The target is a heavy-metal-associated domain-containing protein from Chitinophagaceae: MKQYTFIINGMGGDHCVNVIKTILSKQQGVTIHEVEQGKATISIDESLNSNENVIAAIEKMGYKVVR

The starting binder is an antibody Fv: VH: QVQLPESGPRLVKPSETLSLTCSVSGESSISNIAGFTWIRQHPGKGLEWIGNILRSGSTYYSPSLKTRLTISIDTSKNQFYLRLNSATAADTAVYYCARDPDRSGGENPLYFSLAVWGQGTTVTVSS VL: DIVMTQSPLSLPVTPGEPASISCRSSQSFDEGDGIILIDWYLQKPGQSPQLLIYLLDFRASGVPDRFSGSGSGTYFTLKISRVEAEDVGVYYCMQLREGIITFGQGTKVEIK

In silico complex, binder last:
Amino acid sequence: MKQYTFIINGMGGDHCVNVIKTILSKQQGVTIHEVEQGKATISIDESLNSNENVIAAIEKMGYKVVR
Amino acid sequence: QVQLPESGPRLVKPSETLSLTCSVSGESSISNIAGFTWIRQHPGKGLEWIGNILRSGSTYYSPSLKTRLTISIDTSKNQFYLRLNSATAADTAVYYCARDPDRSGGENPLYFSLAVWGQGTTVTVSS
Amino acid sequence: DIVMTQSPLSLPVTPGEPASISCRSSQSFDEGDGIILIDWYLQKPGQSPQLLIYLLDFRASGVPDRFSGSGSGTYFTLKISRVEAEDVGVYYCMQLREGIITFGQGTKVEIK
Repeated sequence: MKQYTFIINGMGGDHCVNVIKTILSKQQGVTIHEVEQGKATISIDESLNSNENVIAAIEKMGYKVVR
Repeated sequence: QVQLPESGPRLVKPSETLSLTCSVSGESSISNIAGFTWIRQHPGKGLEWIGNILRSGSTYYSPSLKTRLTISIDTSKNQFYLRLNSATAADTAVYYCARDPDRSGGENPLYFSLAVWGQGTTVTVSS
Repeated sequence: DIVMTQSPLSLPVTPGEPASISCRSSQSFDEGDGIILIDWYLQKPGQSPQLLIYLLDFRASGVPDRFSGSGSGTYFTLKISRVEAEDVGVYYCMQLREGIITFGQGTKVEIK
């Protein structure tokens, strides 16, 4: 398990926070630690998923992860 | 909460263009809101989606209306617009504008929840 | 084309009774990256619609906890644990997919 903190542009208030939580909850091997406006902290089991796949899922919904 | 008043002519003759304006009032700038939606409701009927416009100018239209429909935005006036060409009696309805509640800076989200609605305006197409 | 079918279309209730409204999508989304957004809206008599539930089961700001959403696959449910007089109106489910919004036909909840 490796921990990541994503800085995410395009998030507004609680509605966007709940959308990001929903996206992350559908990712295999992802444990959500915190999601707040502009930031998500997660752990990824890298035998099951990758940070690139998780970032792609977030960006498909119109958000932008700062790299 | 941002109030979204709809305005425009309430009586439209057949074959003319139905034109409506939705204004974003208060301290908000339309440029800080991700997307906007037009919905209509025919007398005694349910809600019918017309189309969306995102802050970027990207549009999504109901397939049944697409050939007659233009939705546009003017960020300098805090307004967005509906134009429906070649109006018929079947276009008689209450027209609502609605938007996502979040002020999402920068990005163009692909989803909407319609958390803020205008009061609606009745448009009659009389023949 | 996605069709959202609500049941029942008319729901007379006595205040204090529970109520349940279902919504069925004509399409099963068995794969892909798309997130299917299911919302519920209430239109009270003489008013504009208002958001009740978004993302299947999140209550919008100010919505009482007697309202709950649930579902999976092609079936979704709105429950009111104890109907109050202020809850009368027409309830709509809504799906958004690939920029397209589809409403159910509505369920009229009224006091009998």

Numbering runs sequentially along each chain. Binder residues are marked heavy or light, and all others are the target's. The site has a helical part, including H15, N18, V19, T22, I23, K26, K60 and M61, and a loop part, including G10, G12, G13, G62 and Y63. Every structure and binding effect here is computed, not measured, and may be mistaken. Each mutant is built on and compared with the template, the best design so far.

In silico, the affinity of heavy Y111->V + light Y54->E + light F58->V declines relative to the template. Originally, heavy Y111 in CDR-H3 hydrogen-bonds to H15 and Y63 and lies against V19 and M61. Framework residue light Y54 rests on H15 and hydrogen-bonds to N18, which light F58 in CDR-L2 also touches. The mutant cannot be placed reliably, perhaps because so much aromatic surface disappears at once.

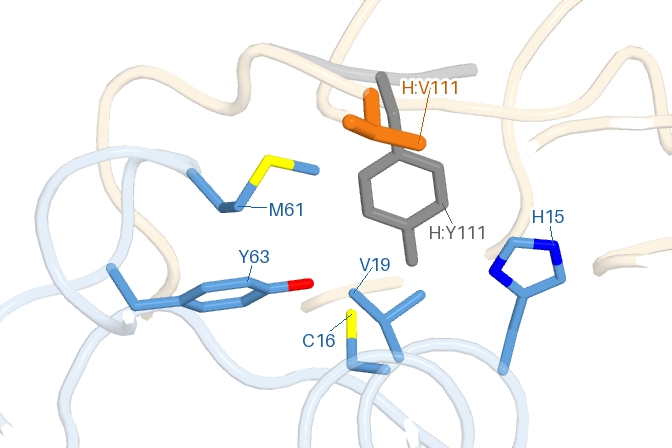
Heavy Y111->V laid onto the template's pose near H15, V19, M61 and Y63, with old side chains gray, new ones orange and target residues blue, as in all close-ups. Here and below, any dashes link polar atoms that lie close in one sampled model; some don't hold up in repeat predictions, and the text doesn't count them.

Here's what heavy P101->T + heavy E107->S + light I101->L does in the model: it lowers affinity. In CDR-H3, heavy T101 keeps the proline's contact with H15, while heavy S107 trades packing against G62 and K64 for hydrogen bonds to the backbone of G62 and Y63. Light 101 stays off the target. Losing proline's rigidity may outweigh the new bonds.

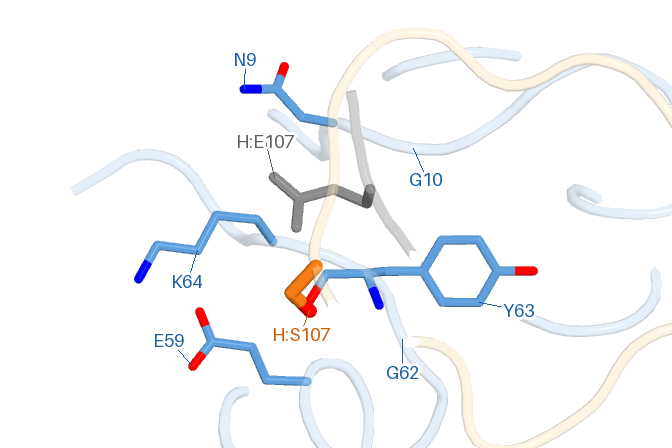
Heavy E107->S beside G62, Y63 and K64.

The heavy G105->D + light Y54->H mutant shows reduced predicted binding. Heavy D105 gains a backbone hydrogen bond to G10, but the shorter light H54 only grazes H15 and V19 and loses the bond to N18. Heavy S113 also lets go of H15. A looser hold on this helix is a plausible cause, despite new light-chain contacts with T22, K26 and K60.

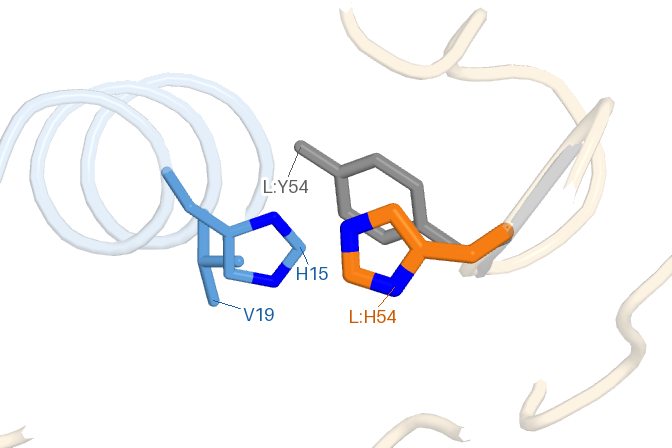
Light Y54->H near H15 and V19, with the old binder laid onto the new pose.

Computed affinity falls steeply with heavy D100->G + heavy S104->T + light L55->E, and no dependable pose emerges. The two heavy residues originally only brush the target, whereas light L55 in CDR-L2 sits against V19. Putting a carboxylate beside that hydrophobic side chain is the likeliest problem, since burying a charge means stripping away its water.

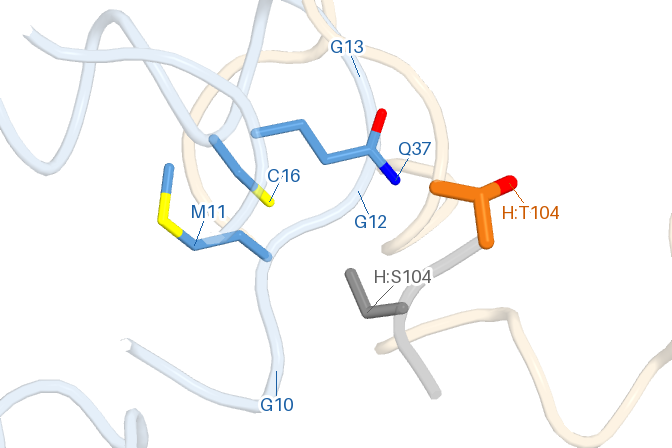
Heavy S104->T laid onto the template's pose near G10, M11 and G12.

Heavy S104->Y + light Y54->A + light F58->I lowers predicted affinity. The pose shifts: heavy Y104 settles against G10, light I58 contacts T22 instead of N18, and light A54 has no steady partner. New bonds form at K60 and M61, but heavy S113 leaves H15. Again, contacts gained elsewhere seem a poor exchange for the grip on H15 and N18.

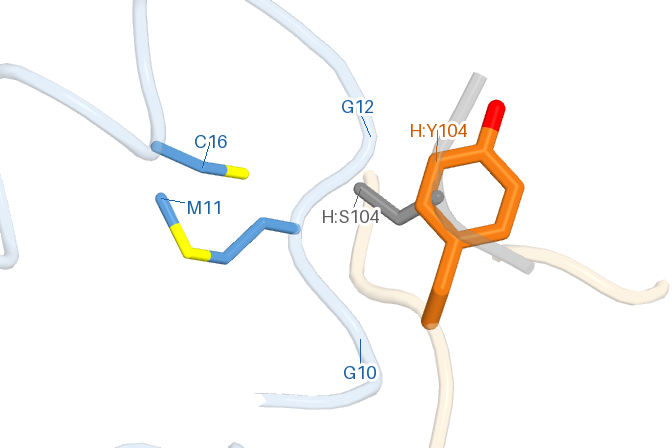
Heavy S104->Y beside G10, M11 and G12.

The heavy S104->D + heavy E107->Y + light I35->P mutant shows essentially unchanged binding in the model. Heavy D104 hydrogen-bonds to the G10 backbone, and heavy Y107 lies against G10 and G62. In CDR-L1, light P35 keeps the isoleucine's nonpolar contacts with I23 and M61 and adds T22. The salt bridge from light D33 to K60 disappears, so gains and losses may cancel.

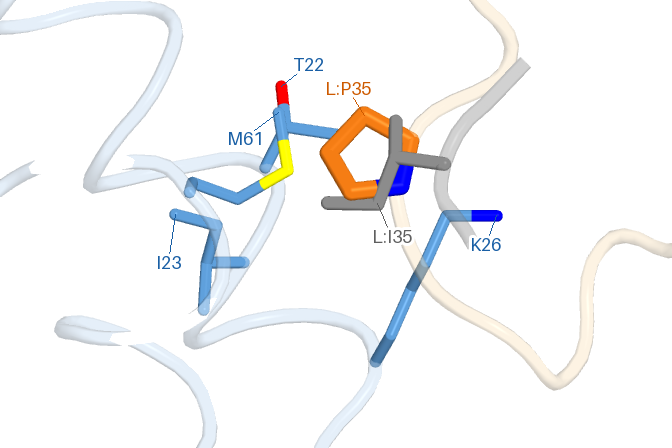
Light I35->P among T22, I23, K26 and M61.

In silico, heavy D100->G + light D33->N is on par with the template. Heavy G100 gives up a faint contact with H15, and neutral light N33 loses the K60 salt bridge, while heavy R103 picks up G12. The bridge looks dispensable, as exposed ion pairs often are. Tolerance of heavy G100 here also strengthens the suspicion against light L55->E earlier.

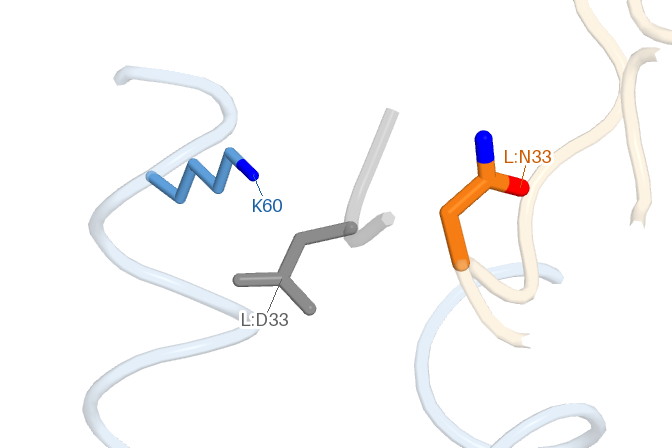
Light D33->N near K60.

Here's the prediction for heavy Y111->K + light D33->S + light L55->S: affinity drops sharply. The model finds no trustworthy pose. Heavy Y111 and light L55 both cover V19 in the template, so substituting a charge and a small polar group probably leaves that hydrophobic patch poorly matched.

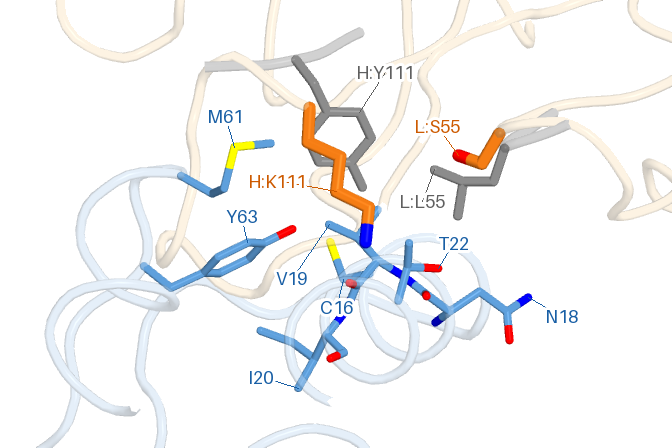
Heavy Y111->K and light L55->S laid onto the template's pose around V19, M61 and Y63.

The heavy G105->D + light I35->Y mutant shows weaker modelled binding. Heavy D105 only skims N9 and G10. Light Y35 retains the contacts with I23 and M61 and adds a hydrogen bond to the A57 backbone, so the contacts don't explain the decline. Both mutants carrying heavy D105 fare worse, hinting that the loop prefers glycine there.

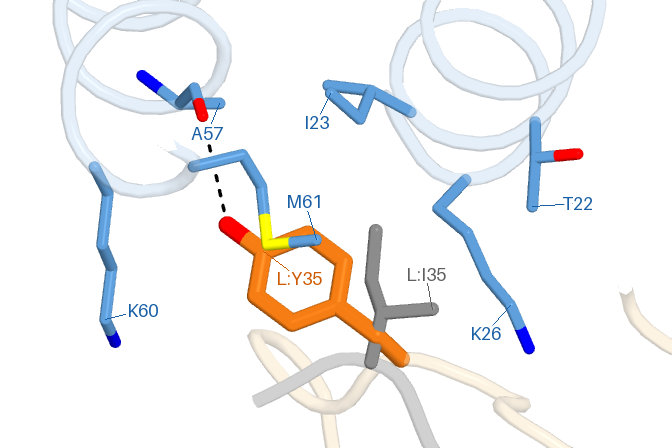
Light I35->Y near I23, A57 and M61.

Predicted affinity for heavy G105->A + heavy Y111->R + light L55->V lies far below the template's, and the pose is uncertain. As with lysine, arginine brings a charge to where heavy Y111 meets V19 and M61. Valine stays hydrophobic but has less reach than light L55, and alanine restricts the backbone at heavy 105. Any of these could contribute.

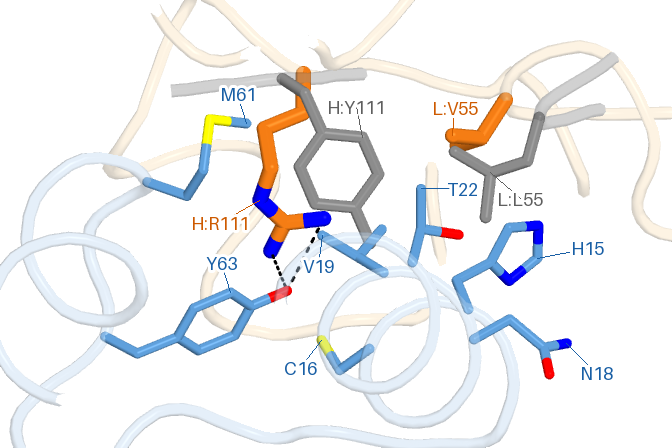
Heavy Y111->R and light L55->V around H15, V19, M61 and Y63.

Heavy R103->Q + heavy L110->I + heavy Y111->V leaves computed affinity about the same. Heavy Q103, like the arginine, stays peripheral, and heavy I110 preserves the contact with M61. Heavy V111 loses the hydrogen bonds to H15 and Y63 but still covers V19 and M61. Hydrophobic cover therefore seems to be this position's main job, which points to the light-chain mutations as the first mutant's problem.

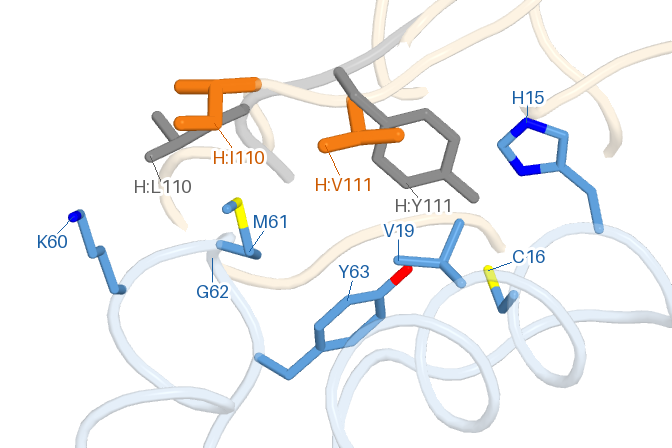
Heavy Y111->V and heavy L110->I near V19 and M61.

The heavy R103->D + heavy G106->P + heavy E107->D mutant shows improved predicted binding. Heavy P106 lies against G62 and Y63, where the glycine had no steady contact, and heavy S104 gains a backbone hydrogen bond to G12. Neither aspartate holds the target. Proline may both stiffen CDR-H3 and supply nonpolar surface, though its effect is not isolated. All three mutations enter the template.

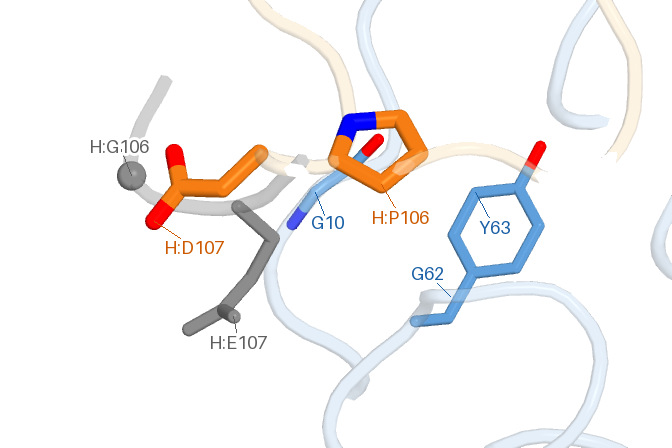
Heavy G106->P and heavy E107->D near G10, G62 and Y63, with the old binder laid onto the new pose.

In silico, heavy S104->D + light G34->A + light Y54->L falls far below this new template. Heavy D104 keeps the backbone bond to G12, and light A34 grazes K26 as the glycine did. Light L54 still touches H15 but cannot hydrogen-bond to N18. That loss is the clearest suspect, as every mutant replacing light Y54 has fared worse.

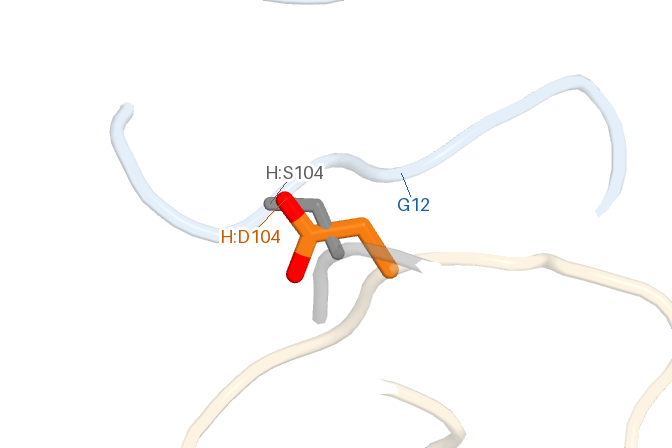
Heavy S104->D beside G12.

Here's what heavy P101->D + heavy P109->A + light F58->H does in the model: it greatly lowers affinity. Heavy D101 loses the contact with H15, and heavy D103 takes over from heavy D102 against G12. Heavy A109 still brushes M61, and light H58 still meets N18. Removing two prolines may cost CDR-H3 its preformed shape.

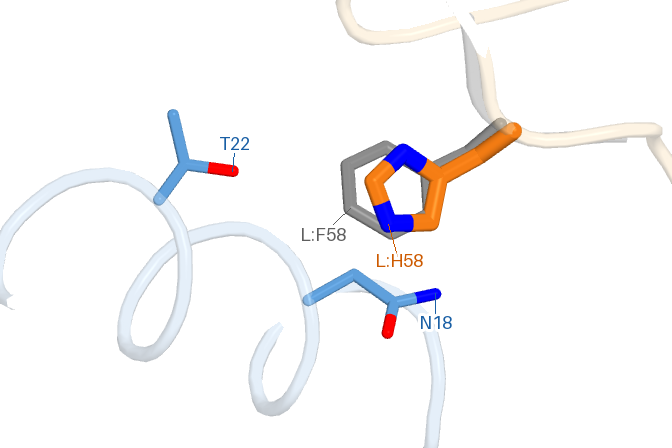
Light F58->H near N18 and T22.

The light D33->N + light G34->E + light F58->Y mutant shows stronger predicted binding. Light Y58 keeps a six-membered aromatic ring against N18, and light I35 gains contact with K26. Light N33 loses a faint touch on K60, and both it and light E34 only skim K26. Moving the negative charge along CDR-L1 might suit that lysine, but no salt bridge appears and the cause remains unclear. All three mutations are carried forward.

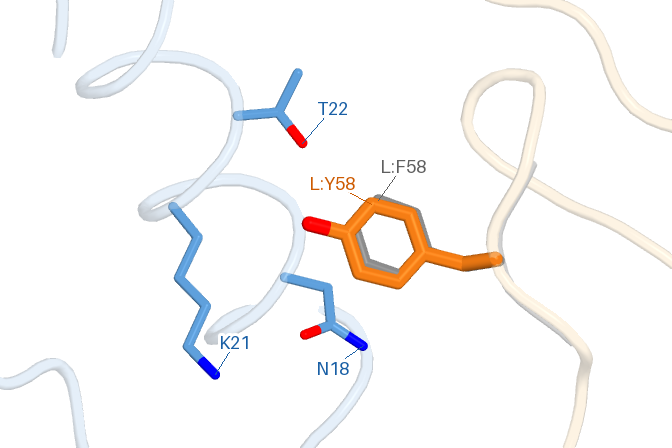
Light F58->Y near N18, K21 and T22.

Computed affinity improves over the template with heavy S28->V + heavy S104->G. Heavy 28, in CDR-H1, has no steady target contact either way, and heavy 104 now only grazes G12, whether serine or glycine. The contacts don't explain the gain, though glycine might ease the turn in CDR-H3. Both mutations join the template.

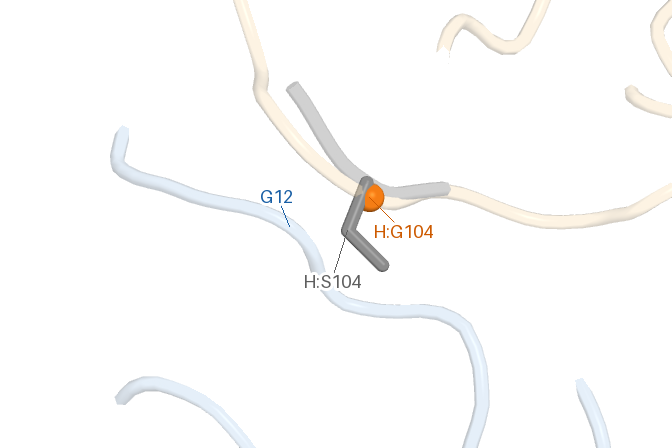
Heavy S104->G beside G12.

Heavy S58->T + light F29->Y + light E98->D keeps predicted affinity roughly unchanged. These conservative swaps lie in CDR-H2, CDR-L1 and CDR-L3, and none engages the target steadily before or after. The template stays as it is.

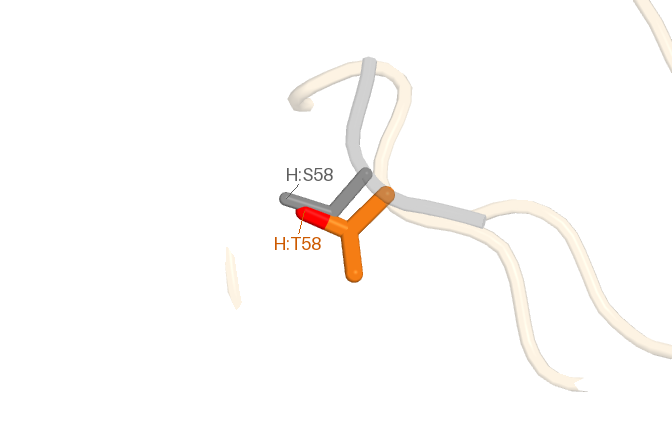
Heavy S58->T, with no target residue close enough to draw.

The best design overall carries heavy S28->V + R103->D + S104->G + G106->P + E107->D and light D33->N + G34->E + F58->Y. It is predicted to bind far better than the start, with a confidently modelled interface: VH: QVQLPESGPRLVKPSETLSLTCSVSGEVSISNIAGFTWIRQHPGKGLEWIGNILRSGSTYYSPSLKTRLTISIDTSKNQFYLRLNSATAADTAVYYCARDPDDGGPDNPLYFSLAVWGQGTTVTVSS VL: DIVMTQSPLSLPVTPGEPASISCRSSQSFDEGNEIILIDWYLQKPGQSPQLLIYLLDYRASGVPDRFSGSGSGTYFTLKISRVEAEDVGVYYCMQLREGIITFGQGTKVEIK

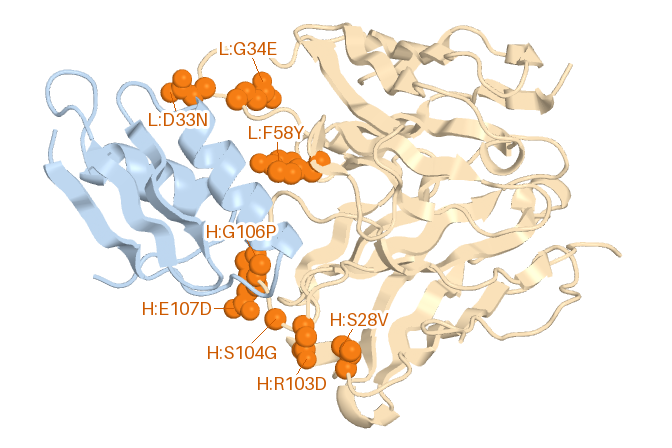
The final complex, with the target pale blue, the binder pale orange and side chains that differ from the start as orange spheres.

The predictions favor a firm hold on the target's H15 and N18: tyrosine at light 54 to lie against one and hydrogen-bond to the other, proline at heavy 101 and a hydrogen-bonding serine at heavy 113 for H15, and tyrosine or phenylalanine at light 58 for N18. The nonpolar patch of V19, I23 and M61 calls for hydrophobic partners, with leucine at light 55 and uncharged, largely nonpolar side chains at light 35, heavy 110 and heavy 111.

Along the target's loops, the favored CDR-H3 sets proline at heavy 106 against G62 and Y63, keeps glycines at heavy 104 and 105, and uses heavy D102 to hydrogen-bond to the backbone of G13 and C16. The salt bridge to K60 appears optional. Because mutations always come in groups, individual roles remain inferences, but the predictions argue against putting charges near V19, replacing light Y54 or L55, removing the proline at heavy 101, and trading the hold on H15 and N18 for extra bonds at the rim.